# Substitutions in a minibinder for a universal stress protein

The starting design is an 83-residue minibinder set against a nucleotide-binding universal stress protein of the UspA family, from Thalassotalea.

Target sequence: MAKQLYVVGVDGSEWSKRAVNRAISLAAETGADVNLVYAYEYTSGNPLATKGIIPDSVDKVAEEKNIIDTILQPMVESAATPSVKASCVVLWGEPVEKIHYYVKETKASMLFVGRRGRSRIADLVLGSVANKLAHYSGIPVVLVP

Starting binder: MVKVYIEIDEDGNPYLRIEKDDGKVRTLNIYIDKNGFLIAKDEDFDGIIVFAKGNVEKGLEAVKLIVKHIVKELEEEEEEEEQ

Predicted complex (target, then binder):
Amino acid sequence: MAKQLYVVGVDGSEWSKRAVNRAISLAAETGADVNLVYAYEYTSGNPLATKGIIPDSVDKVAEEKNIIDTILQPMVESAATPSVKASCVVLWGEPVEKIHYYVKETKASMLFVGRRGRSRIADLVLGSVANKLAHYSGIPVVLVP
Amino acid sequence: MVKVYIEIDEDGNPYLRIEKDDGKVRTLNIYIDKNGFLIAKDEDFDGIIVFAKGNVEKGLEAVKLIVKHIVKELEEEEEEEEQ
């Protein structure tokens, strides 16, 4: 009865692309909607940015459009599954905190993340973001290799 | 029709029993680590880790759903190649 929602945490890596493909493929069977979520952490070496302060000179609308156009939307198009409603969302801040909150607010039924992020150190190492999200989400978190 | 069951081996360890359409059976180890993470993996399956801290029942449902889905995809790919 209730329409399920899968959230996919995306960081632009090949692992997150595979996580998107898995979530959309499953959603085609289950009828769920899919949200691709990118948490943009502004940290260009500015000490104020590490405290979550984003300068007024940053054009958030332009940055969000760039992330959607260059990272998120291509992943949706690559999955080529028109029966699945897939949406792109940009969050601003630390990935673990923002994705955790988003999952709670949207009442997502599952969270998909790549097992690793941009690090290529040892296949046995779980990415730090993936590990933290798995600990805090309160819903099933699927780690995709 | 692919069927996925949770079973207990002779030593009391849980595993997934996967009955494929051709009658062949595959097993997949499952366990809950000390942090409460539900893990399903084996040598030939590159591992899908499902975490549902505080809700093992929903985690088991998710693991069964995902494993069933993956096995069905593999069988469909084999059928398409034979055409």

The binder's fifth strand pairs with a target strand, Ile49 and Phe51 making backbone hydrogen bonds to target Leu143 and Val141. Its helix lies against a target helix, where binder His69, Lys72 and Glu73 meet target Arg22, Ser25, Leu26 and Glu29.

All structures and effects here are a model's predictions, plausible but untested. Each trial alters the best binder so far, called the parent.

## Ile49 to Thr, His69 to Ile, Ile70 to Glu

Q: What happens when one strand and two helix positions change together?

A: The variant is inferior by the score and has no reliable pose. Isoleucine cannot reproduce His69's hydrogen bonds to target Ser25 and Glu29, which may matter. But the pairing strand changes too, as does Ile70, which had no steady target contact, so the cause is unresolved.

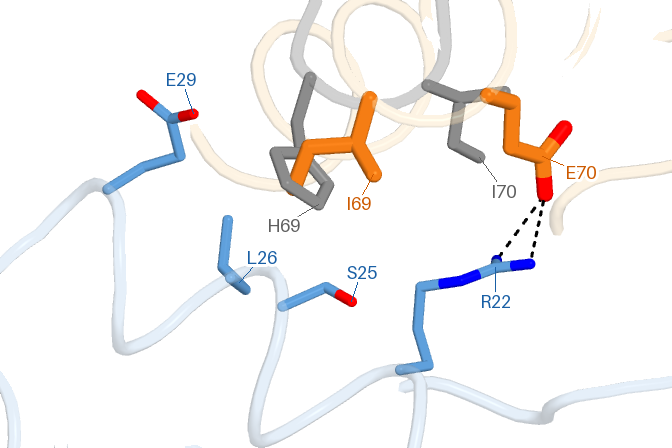
His69 to Ile and Ile70 to Glu near target Arg22, Ser25, Leu26 and Glu29, with old side chains gray, new ones orange and target residues blue. These views use one predicted model apiece and draw its polar contacts as dashes; the text counts only contacts that most of the models share.

## Gly47 to Pro, Ile49 to Val

Q: How does a loop proline fare alongside a smaller strand residue?

A: The pair is predicted to boost binding and enters the parent. Val49 keeps the backbone bond to target Leu143 and now packs against it, while binder Phe51 loses that packing. Pro47 only grazes target Pro145, but may stiffen the loop.

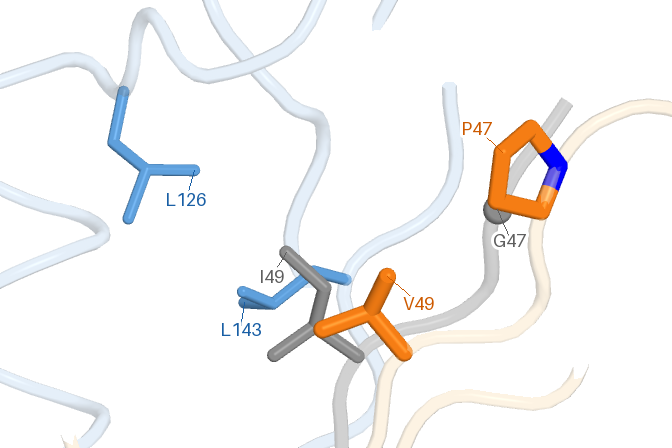
Ile49 to Val and Gly47 to Pro, with target Leu126 and Leu143.

## Pro47 to Tyr

Q: What does an aromatic ring do in this loop?

A: The score is essentially unchanged, so Pro47 stays. Tyr47 packs against and hydrogen bonds to target Arg22, but the pose shifts. The strand gains contacts while the helix loses some, including Ile66 against target Val142, and these may cancel.

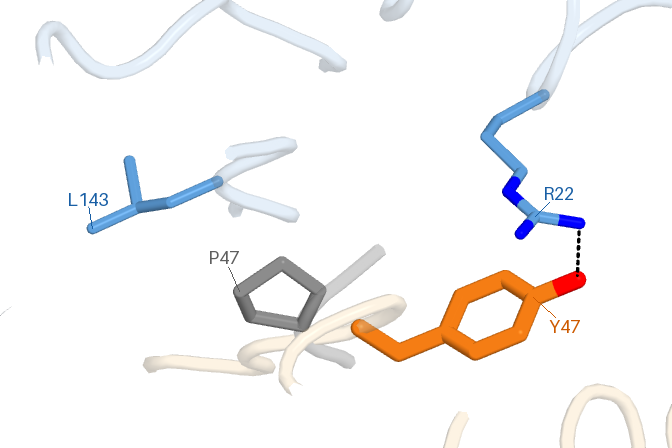
Pro47 to Tyr near target Arg22 and Leu143, with the old binder overlaid on the new pose.

## Asp22 to Ser

Q: Does removing a loop charge on the binder matter?

A: This substitution is predicted to diminish binding. Neither residue steadily touches the target. Elsewhere, binder His69 gains contact with target Arg22 as Ile70 loses it, and Glu73 loses its bond to target Ser25. These contacts offer no clear explanation.

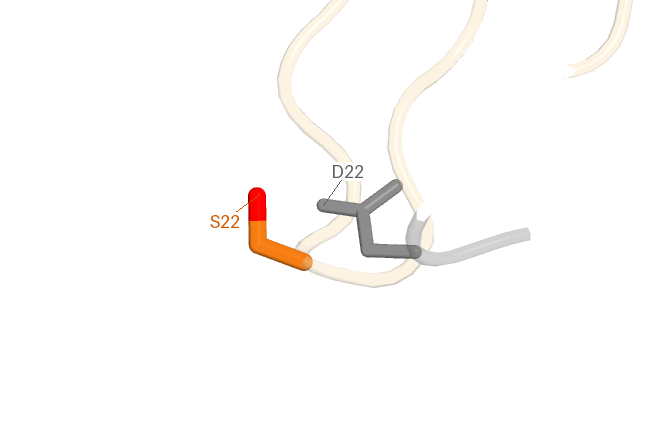
Asp22 to Ser, with the old binder overlaid on the new pose and no target residue nearby.

## Phe51 to Ile, Ala62 to Gly

Q: What comes of shrinking a strand residue and a helix residue?

A: The result is far inferior by the score, with no dependable pose. Phe51's ring had rested on target Ala134 and His135, while Ala62 brushed target Met110. Isoleucine may fill the ring's space poorly, and glycine may loosen the helix.

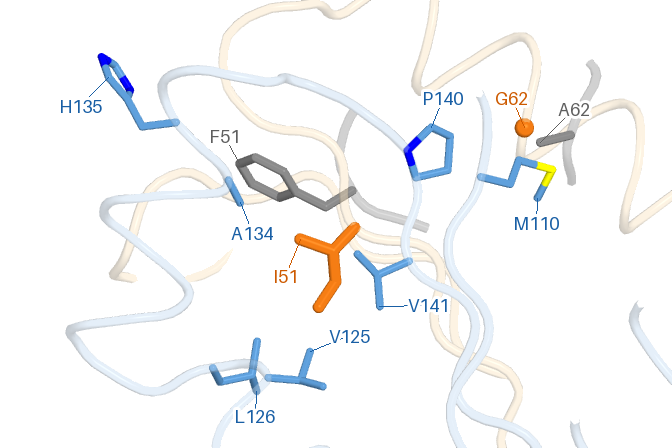
Phe51 to Ile and Ala62 to Gly, with target residues including Met110, Ala134 and His135.

## Phe37 to Trp, Val50 to Ile, Ile66 to Leu

Q: How do three hydrophobic exchanges work out?

A: Predicted binding is diminished, and the model cannot place the binder with confidence. In the parent, Phe37 covers target Ala134, His135 and Leu143, while Val50 and Ile66 meet target Val142. Added bulk or altered branching may spoil that fit.

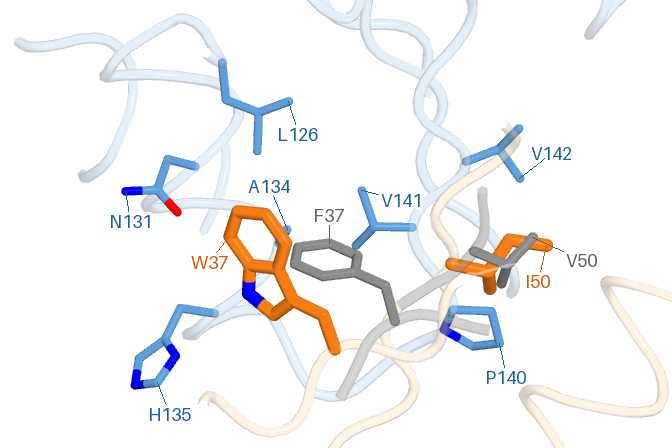
Phe37 to Trp and Val50 to Ile, with target residues including Ala134, His135 and Val142.

## Asn35 to Asp, Asp46 to Glu

Q: What follows from adding one loop acid and lengthening another?

A: By the score, this trial is inferior. Asp35 loses asparagine's faint contact with target His135, and Glu46 only skims target Pro145, where aspartate packed. The shorter acid may fit better, though it is not tested separately.

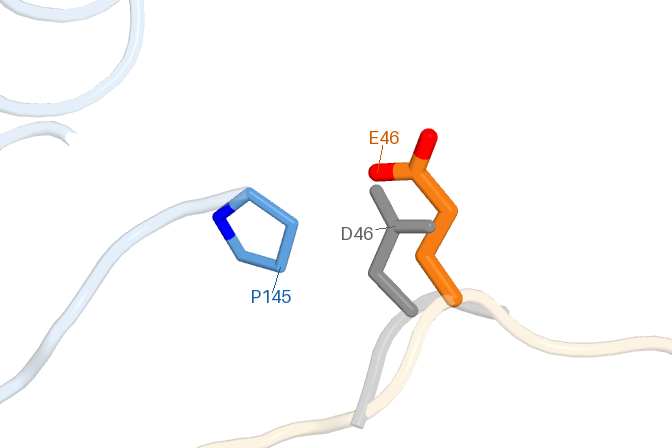
Asp46 to Glu beside target Pro145.

## Glu73 to Arg

Q: What does reversing this helix charge do?

A: Predicted binding stays about level, and the parent stands. Glu73's hydrogen bond to target Ser25 disappears and arginine finds no steady partner, while binder Lys72 gains packing against target Glu29. The lost bond seems dispensable here.

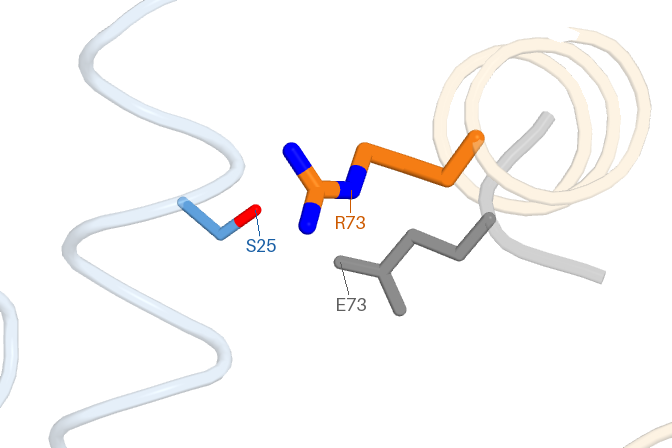
Glu73 to Arg beside target Ser25.

## Gly36 to Thr

Q: How does a side chain at this fourth-strand position affect the design?

A: It is superior by the score, and Thr36 is carried forward. Neither residue holds a target contact, but threonine suits strands and may steady the sheet. Binder Ile48, Phe51 and Ala62 gain packing against target Pro145, Leu143 and Met110 respectively, although some helix contacts lapse.

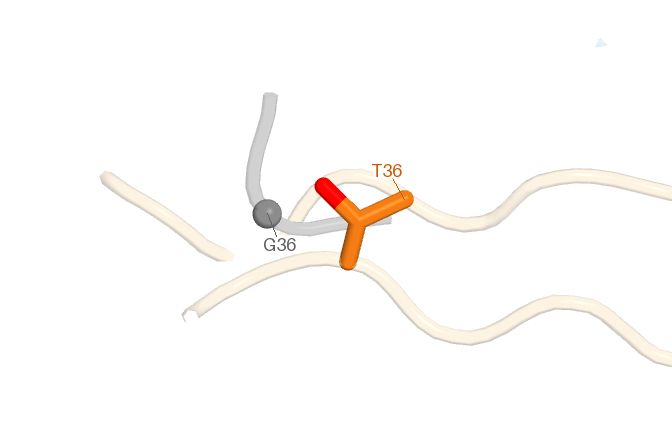
Gly36 to Thr, with the old binder overlaid on the new pose and no target residue nearby.

## Pro47 to Asp, Asn55 to Asp, Lys58 to Glu

Q: What is the effect of three new acidic residues?

A: They are predicted to diminish binding greatly, and no credible pose emerges. Lys58 had packed against target Pro140, while the two loop residues made only glancing contacts. Lost packing, a looser loop or the extra negative charge could be responsible.

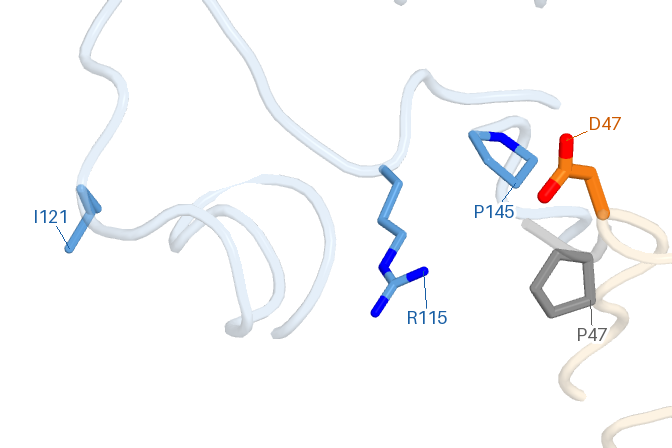
Pro47 to Asp, with target Arg115, Ile121 and Pro145.

## Leu28 to Ile, His69 to Thr

Q: How do these two beta-branched replacements fare?

A: Together they are superior by the score and join the parent. Ile28, in the third strand, has no steady target contact, like leucine before it. Thr69 gives up histidine's bonds to target Ser25 and Glu29, but still bonds to Arg22 and packs against Ser25 and Leu26. Binder Leu65 and Ile66 now reach target Leu26, suggesting that a smaller residue lets the helices nestle together.

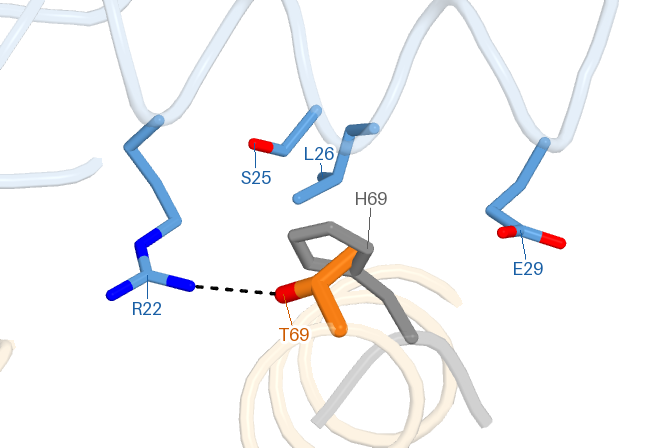
His69 to Thr, with target Arg22, Ser25, Leu26 and Glu29.

## Val49 to Asp, Leu65 to Val

Q: What happens with an acid in the pairing strand and a shorter helix residue?

A: The variant is far inferior by the score. Asp49 forms a salt bridge with target Arg115 and Val65 retains leucine's partners, but binder Phe51 loses its packing against target Gly127, Ala130 and Asn131. Aspartate is a poor strand former and valine a poor helix former, so either may disturb the fit.

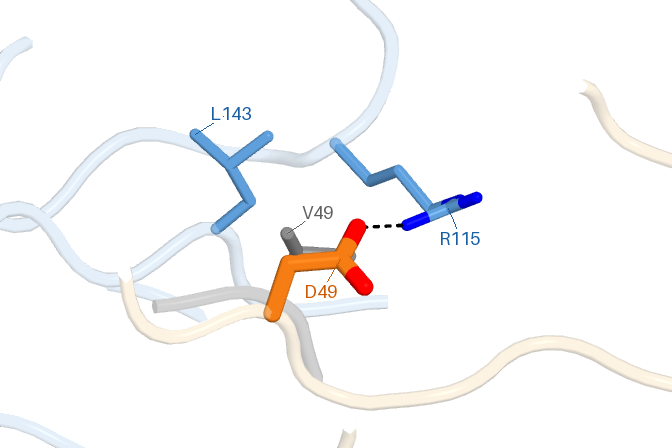
Val49 to Asp, with target Arg115 and Leu143.

## Val49 to Glu, Phe51 to His, Lys72 to Arg

Q: What do two polar strand residues and a helix arginine bring?

A: This combination is predicted to boost binding and becomes the parent. Glu49 adds a salt bridge to target Arg115 while preserving valine's packing and backbone bond. His51 keeps phenylalanine's contacts and adds a hydrogen bond to target Asn131. Arg72 maintains lysine's salt bridge to target Glu29. Adding polar bonds without sacrificing packing may outweigh the contacts lost with target Arg116 and Ala134.

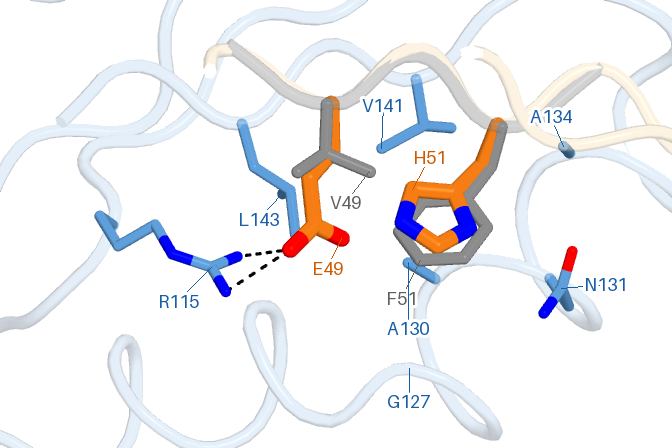
Phe51 to His and Val49 to Glu, with target residues including Arg115, Asn131 and Leu143.

## Glu49 to Asn

Q: How does a shorter, neutral residue do here?

A: Asparagine is inferior by the score. It keeps the backbone bond and packing with target Leu143, but loses both the salt bridge and the packing with target Arg115. This lone substitution suggests that glutamate's reach and charge are useful.

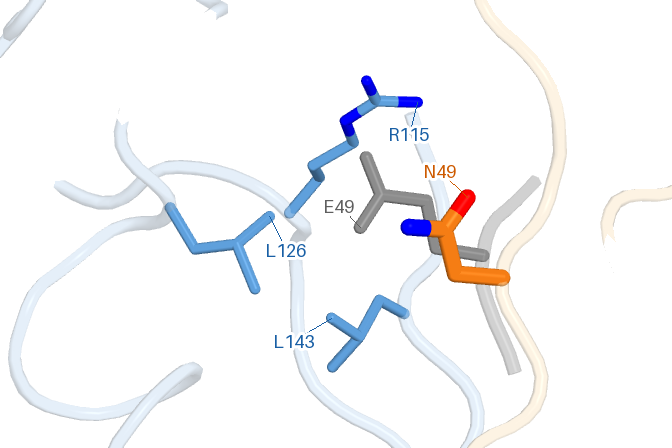
Glu49 to Asn, with target Arg115, Leu126 and Leu143.

## Ala62 to Ser, Ile70 to Tyr

Q: What do two hydroxyl-bearing residues do in the helix?

A: Binding is predicted to diminish sharply. Ser62 still meets target Met110 and Pro140, and Tyr70, like isoleucine, hardly reaches target Arg22. Binder Leu65 loses target Leu26, and Asp46 its salt bridge to target Arg115. A hydroxyl in the nonpolar patch around position 62 may be costly.

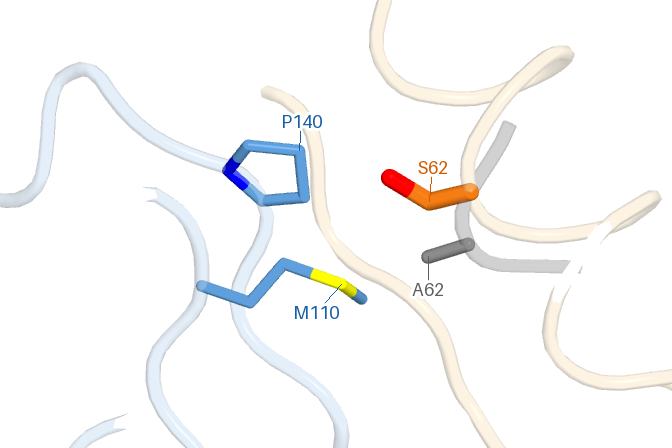
Ala62 to Ser, with target Met110 and Pro140.

## Ile48 to Tyr, Glu73 to Lys

Q: What results from a strand aromatic and a helix charge reversal?

A: The score marks this trial as far inferior. Tyr48 packs against target Arg22, leaving isoleucine's partner Pro145. Lys73 trades a salt bridge with target Arg22 for a hydrogen bond to Ser25, and binder Ile66 loses target Val142. Arginine at 73 was tolerated earlier, which casts suspicion on tyrosine, though that was a different parent.

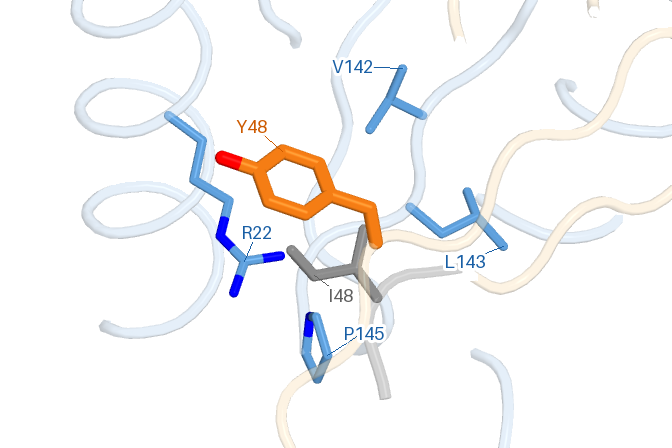
Ile48 to Tyr, with target Arg22, Val142, Leu143 and Pro145.

## The resulting design

The best design carries Ile28, Thr36, Pro47, Glu49, His51, Thr69 and Arg72. It is far superior to the start by the score, and its interface is modelled with confidence.

Final binder: MVKVYIEIDEDGNPYLRIEKDDGKVRTINIYIDKNTFLIAKDEDFDPIEVHAKGNVEKGLEAVKLIVKTIVRELEEEEEEEEQ

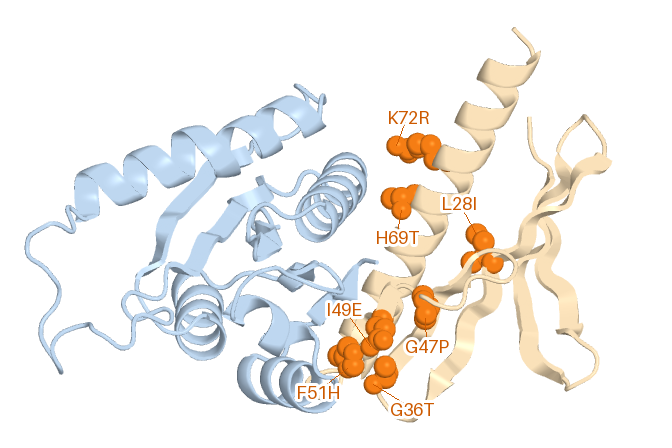
The whole final complex, with the target pale blue, the binder pale orange and side chains that differ from the start as orange spheres.

## What the target wants

The predictions favor a strand paired with target Val141 and Leu143 through binder positions 51 and 49. At 49 they prefer glutamate, which both packs against and forms a salt bridge with target Arg115. At 51, histidine offers a ring that can also bond to target Asn131. Nearby, binder Asp46 and Ile48 cover target Pro145.

On the helix, they favor nonpolar Ala62, Leu65 and Ile66 against target Met110, Pro140, Leu26, Thr30 and Val142. A compact threonine at 69 bonds to target Arg22, and basic residues at 68 and 72 face target Glu29. Thr36 and binder Asp22 appear useful without steady target contact.

The predictions argue against asparagine at 49. More tentatively, since these came in combinations, they disfavor aspartate there, glycine or serine at 62, extra bulk at 37, 48 or 50, and added acids at 47, 55 and 58.